Engineer: The surface our nanobody covers is mostly helical, with some adjoining loop, and belongs to an Aeromonas transcriptional regulator, possibly just one domain of it.

The target is: MQDVIDELNEMVRQAGSQAVASDLICQETGYSMPQSTISRLCRGEGKAGLICLTAYALRHALARRAVDDEVPPPDFP

The starting nanobody is: QVQLQESGGGLVQAGGSLRLSCAVSGSIDGILFLDWYRQAPGKQRELVASLSNGGSTGYADSVKGRFTITRDNAKNTVYLQMNSLKPEDTAVYYCHAIRIPGGDWSDFSEYWGQGTQVTVSS

Backbone model:
């Protein structure tokens, strides 16, 4: 579980901020995830499944922004 | 509730092609991701292809360039086009969905199909 939390934090850094990560997830899924929720999940506060899902969504979003290669498929536990 | 029903599996010679279909029905509002997984005997289930609601796709390295995930919104069906099949692709293939009812991320649910067998002979 800590490995997924670490991955989420790294992807938030790649996005630029928790606010940008929130915007990217909304663009990718069509559904808003508040920045405050991302903050809690980055601290490991919340359901393990939601942490994993948030990482999955952000990985898709970052891959689309990069456009250099297709993302390796995210693993959803 | 979301129901997923796979079809299109079967026996095919190496180098051949198959197209898997997954019919999606029920409460389809709030589906974020539609995915294909596979599980070979004695191995863990692995993600093969993923499609986000926004249209982003991802593929396992072992299938990249050979498999393509697509969606037909009019038929509520997701497809996996599998080309240049290898014996190593032999597995049960599962359709998978992630949904958030009413847009609430904390209520997310996963849904799985029953699986369809793909067997690739040399």

Numbering runs sequentially along each chain, without an antibody scheme. How do the two meet?

Analyst: All the structures and binding effects here are inferred by computation, and none is observed. The binder's Phe33 in CDR1 lies against target Leu53, Tyr56, Ala57 and His60. CDR2 supplies hydrogen bonds around target Glu28 and His60, while Trp105 in CDR3 spans target Ile25, Thr29, Tyr31, Ser32, Met33, Leu50 and Leu53.

Engineer: With that as the parent sequence, what does L32W/D35V/S56K do?

Analyst: It is predicted to impair binding severely, and no reliable complex emerges. In the parent sequence, Leu32 touches target Tyr31 and Leu53, while binder Asp35 and Ser56 hydrogen-bond to target Tyr56 and His60, respectively. Valine cannot keep its bond, and the two larger side chains may crowd the interface.

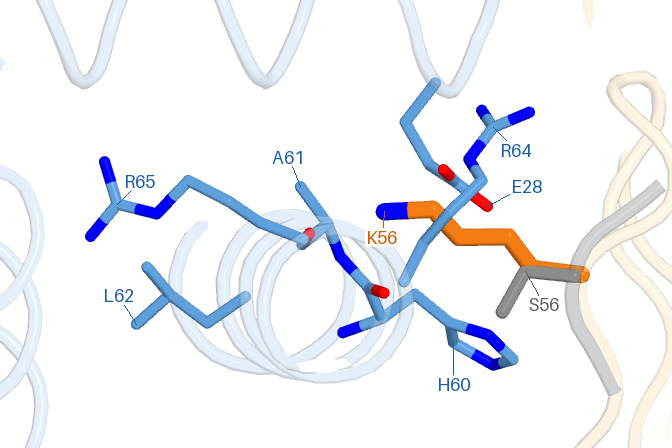
S56K laid onto the parent's pose near target Glu28, His60 and Arg64, with the old side chain gray, the new one orange and target residues blue. Throughout, dashed lines are the polar contacts of just the one model drawn; the text follows the consensus of the predictions, so the two can differ.

Engineer: What about Y59L/I98M?

Analyst: That is a large predicted loss. Binder position 59 in CDR2 has no steady contact either way. In CDR3, Ile98 touches target Leu53 and Tyr56, but methionine keeps only Leu53. Despite some new contacts nearby, binder Asp35 also loses its bond to Tyr56, so poorer engagement of that ring may contribute.

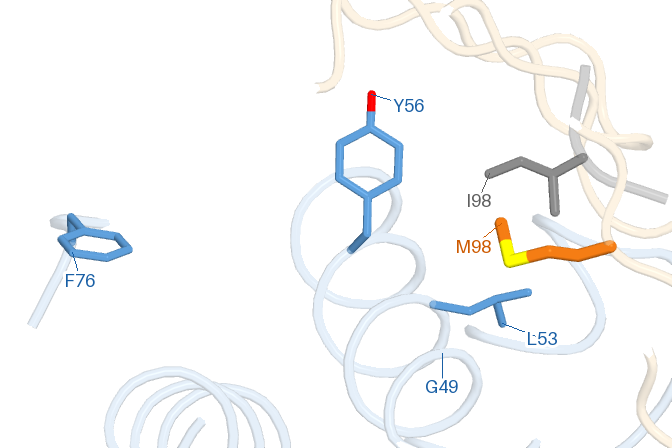
I98M beside target Leu53 and Tyr56.

Engineer: And F33I/I98M?

Analyst: The pair is computed to be strongly unfavorable, leaving the binder without a dependable placement. Both original residues rest against target Leu53 and Tyr56. The replacements remain hydrophobic, which suggests that shape matters on this helix too.

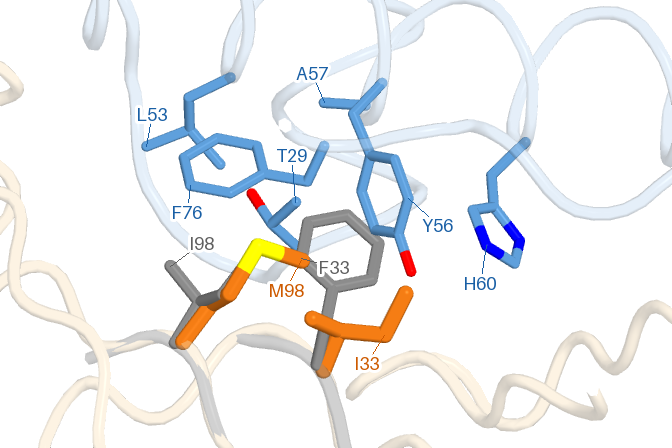
F33I/I98M laid onto the parent's pose near target Leu53, Tyr56, Ala57 and His60.

Engineer: How does G30L/Y59R fare?

Analyst: It is predicted to be harmful. In CDR1, Leu30 trades glycine's backbone hydrogen bond to target Tyr31 for packing, while binder Arg59 only grazes target Glu70, Val71 and Pro72. That apparently fails to offset losses elsewhere, including the bond from binder Ser50 to target Tyr56.

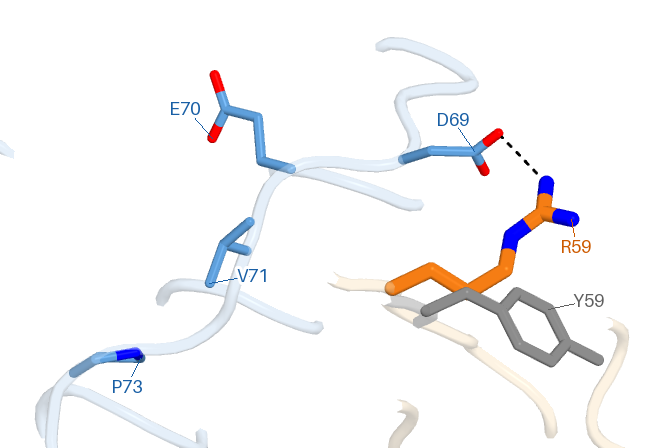
Y59R near target Asp69, Glu70 and Val71.

Engineer: What happens with L32R/N53Y/I100S?

Analyst: This variant is predicted to destabilize the complex greatly, and its contacts cannot be assigned. Originally, binder Leu32 and Ile100 touch target Tyr31, and binder Asn53 bonds to the backbone of target Thr29. Charged arginine and small, polar serine probably make poor substitutes for the hydrocarbon around that tyrosine.

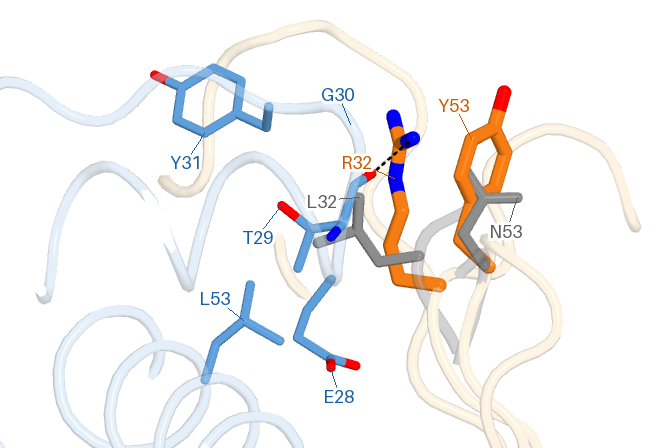
N53Y and L32R near target Thr29, Tyr31 and Leu53.

Engineer: And S56L/W105Q?

Analyst: A large predicted loss, with no trustworthy bound arrangement. Leucine lacks the hydroxyl that binder Ser56 offers target His60. Glutamine cannot reproduce the broad ring of Trp105, which covers a largely nonpolar patch and bonds to the backbone of target Ser32. Either replacement could be responsible.

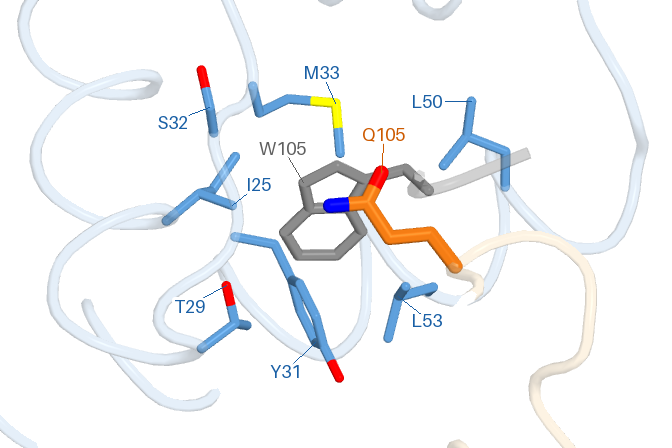
W105Q among target Ile25, Tyr31, Met33 and Leu50.

Engineer: What does N53R/G58L give?

Analyst: It is predicted to improve binding and becomes the parent sequence. Both positions sit in CDR2. Arg53 retains the bond to target Thr29's backbone and extends to target Tyr31. Where Gly58 hardly reaches target His60, leucine lies against both Arg59 and His60. The longer side chains plausibly cover more surface, though their contributions cannot be separated.

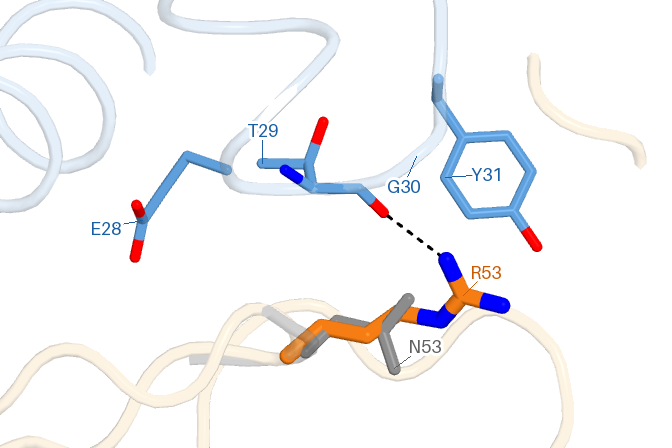
N53R beside target Glu28, Thr29 and Tyr31.

Engineer: On that background, what about S56G/G103N/S106R?

Analyst: It is predicted to be harmless but no real advance, so the parent sequence stays. Glycine gives up binder Ser56's hydrogen bonds to target His60. In CDR3, positions 103 and 106 only skim the target before and after. The contacts do not explain why losing those bonds costs so little.

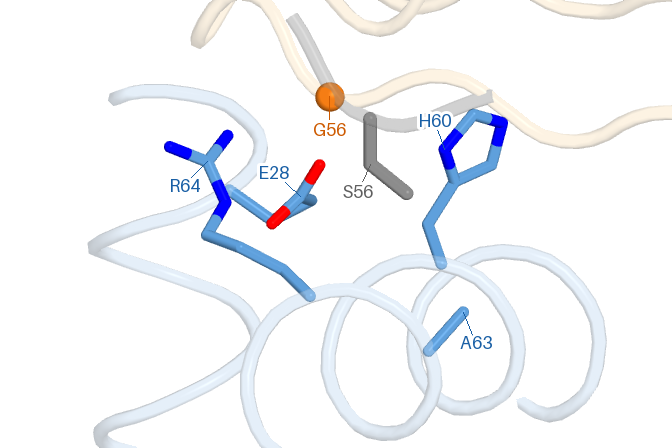
S56G near target Glu28, His60 and Arg64.

Engineer: How about F33S/W105F?

Analyst: Together they are predicted to impair binding sharply, and the docking is uncertain. Serine removes the ring lying along target Leu53, Tyr56, Ala57 and His60. Phenylalanine is smaller than tryptophan and cannot bond to target Ser32. Shrinking both broad contacts probably leaves too little buried surface.

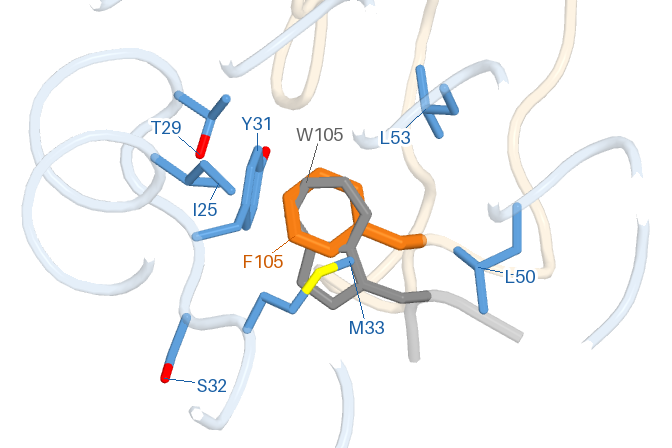
W105F among target Tyr31, Ser32, Met33 and Leu50.

Engineer: And S50R/R53L/I100L?

Analyst: The combination is computed to be highly unfavorable, with no settled complex. Binder Ser50 in CDR2 bridges target Tyr56 and His60 by hydrogen bonds, in a space that may not admit arginine. Binder Arg53 and Ile100 both touch target Tyr31, but the effect of either leucine is unresolved here.

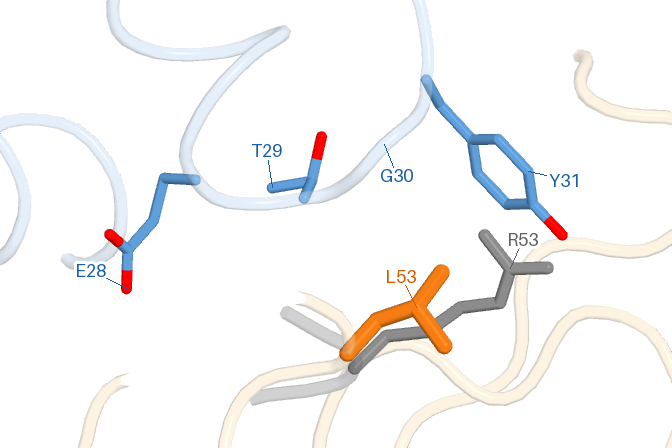
R53L beside target Thr29 and Tyr31.

Engineer: What comes of L32I/G54A/I100L?

Analyst: A predicted gain, and all three replacements are carried forward. Binder Leu32 touches only target Tyr31 at this stage, whereas isoleucine also reaches Thr29 and Leu53. Binder Ala54 keeps the backbone bond with target Glu28 and adds packing there, and binder Leu100 stays against Tyr31. Nearby, Arg53 of the binder shifts its hydrogen bond from target Thr29 to Tyr31. These modest changes may together make a closer fit.

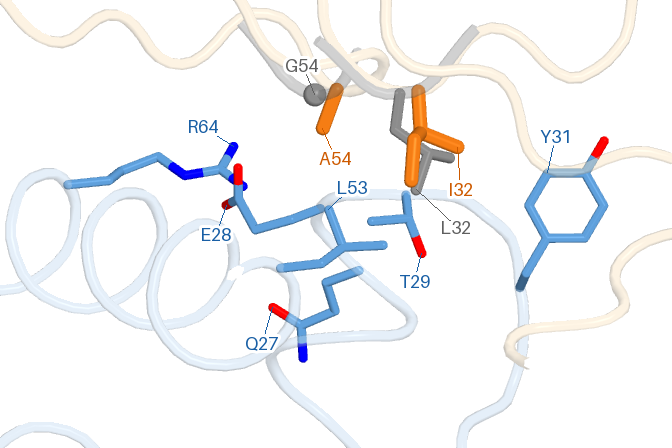
L32I and G54A near target Glu28, Thr29, Tyr31 and Leu53.

Engineer: From there, what does I32L/L58I/W105F do?

Analyst: It is predicted to destabilize the complex. Binder Leu32 loses target Leu53, while binder Ile58 keeps the same partners as leucine. Phe105 covers most of tryptophan's patch but gives up target Leu50 and the bond to target Ser32. Even conservative replacements seem to leave gaps here.

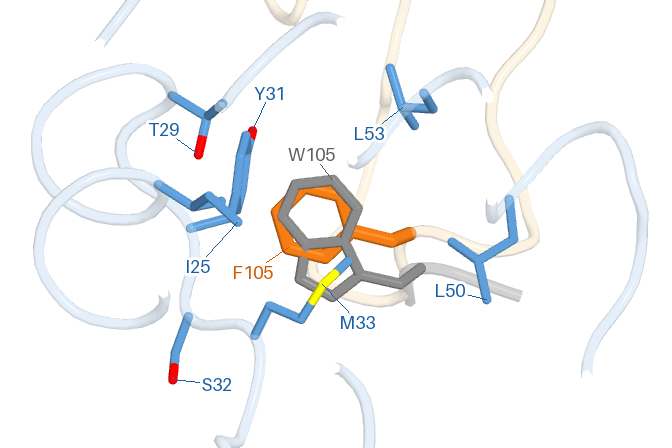
W105F with target Ile25, Ser32, Leu50 and Leu53.

Engineer: What about S50E/R53L/W105V?

Analyst: That variant is predicted to be very harmful, and no credible binding geometry appears. Glutamate puts length and charge where serine bonds to target Tyr56 and His60. Leucine cannot keep arginine's bond to target Tyr31, and valine has much less reach than tryptophan. All three could contribute.

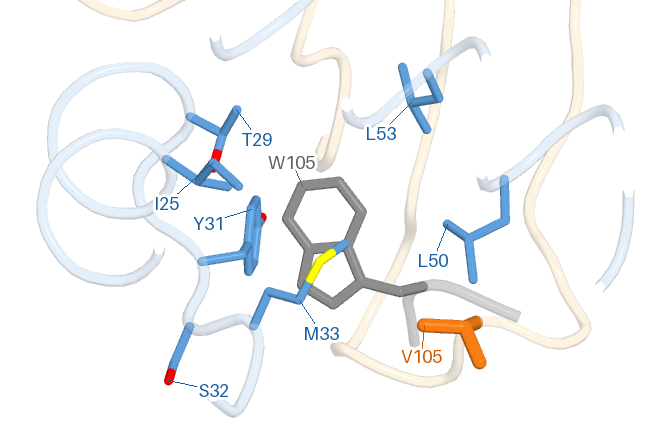
W105V laid onto the parent's pose among target Ile25, Tyr31, Met33 and Leu50.

Engineer: And G30I/F33W?

Analyst: It is computed to be strongly unfavorable. Binder position 30 merely brushes target Tyr31 either way. Trp33 keeps phenylalanine's partners and adds a hydrogen bond to target His60, but binder Ile32 loses target Leu53 and binder Ile98 loses target Tyr56. The added bulk may displace its neighbors, so a new bond has to be weighed against the whole interface.

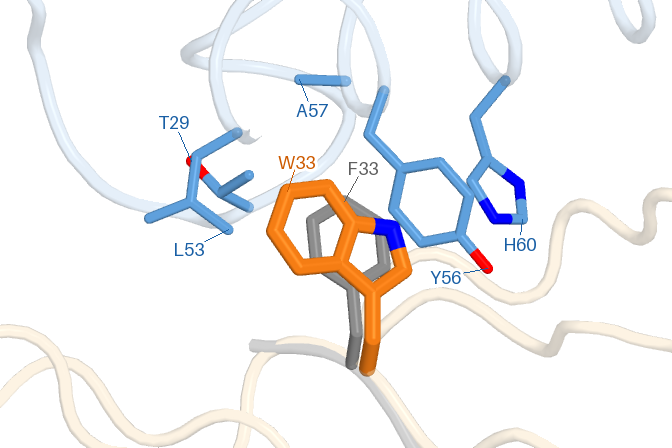
F33W against target Leu53, Tyr56 and His60.

Engineer: How does F33H/L51Y/R53A compare?

Analyst: It is predicted to impair binding greatly. Of phenylalanine's partners, binder His33 retains only target Tyr56. Binder Ala53 touches target Thr29 but loses Tyr31, and position 51 in CDR2 remains marginal beside target His60. A smaller, more polar ring and a shortened side chain probably leave too much uncovered.

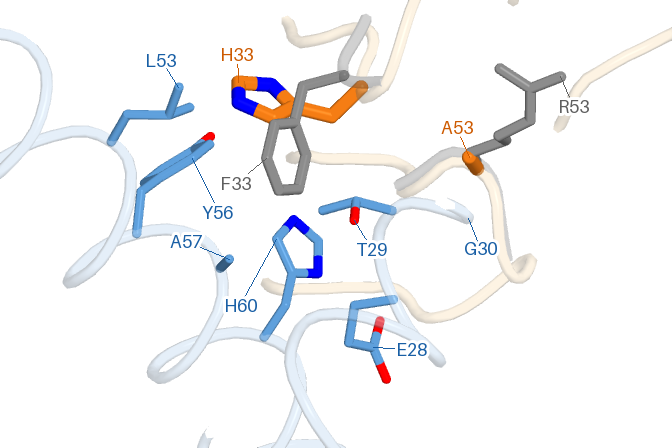
F33H and R53A near target Thr29, Tyr56 and His60.

Engineer: And I32Q/I98L/W105M?

Analyst: The predicted loss is large. Binder Gln32 keeps only target Thr29, Leu98 only target Tyr56, and Met105 only target Met33 and Leu50. All three let go of target Leu53, and a new bond from binder Tyr37 to target Tyr56 apparently cannot make up for the lost packing.

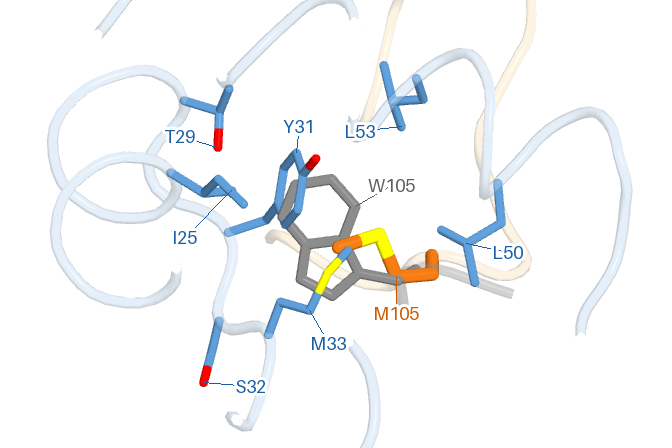
W105M among target Tyr31, Met33, Leu50 and Leu53.

Engineer: Which design is best overall?

Analyst: The one carrying L32I/N53R/G54A/G58L/I100L, a large predicted gain over the start.

Its sequence is: QVQLQESGGGLVQAGGSLRLSCAVSGSIDGIIFLDWYRQAPGKQRELVASLSRAGSTLYADSVKGRFTITRDNAKNTVYLQMNSLKPEDTAVYYCHAIRLPGGDWSDFSEYWGQGTQVTVSS

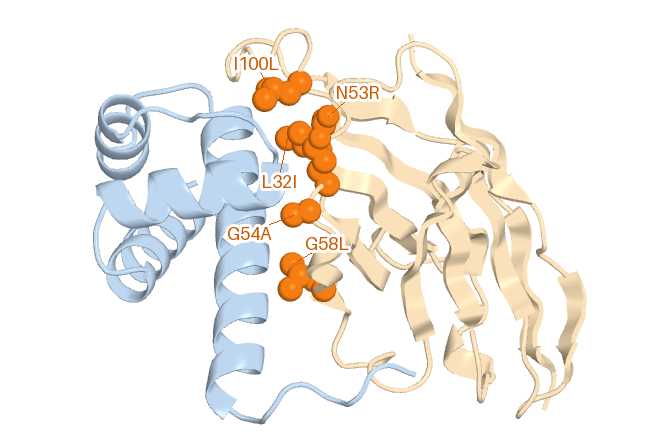
The whole final complex, with the target pale blue, the binder pale orange and side chains that differ from the start as orange spheres.

Engineer: So what does this target want from a binder?

Analyst: The predictions favor a closely fitted hydrophobic center around target Tyr31, Leu53 and Tyr56. Binder Phe33 and Trp105 carry the broadest contacts, supported by Ile32, Ile98, Phe108 and an aliphatic residue at 100. Short polar side chains at binder 35 and 50 supply hydrogen bonds to target Tyr56, with Ser50 also reaching His60. Along CDR2, they favor Arg53 reaching target Tyr31, Ala54 against target Glu28, and Leu58 over target Arg59 and His60.

They disfavor variants that resize binder Phe33, shrink Trp105, reshape Ile98, or put long polar or charged residues at 32 or 50. Because the replacements always come in groups, each single-position preference is an inference. The favored pattern keeps the central aromatic rings and adds packing around them.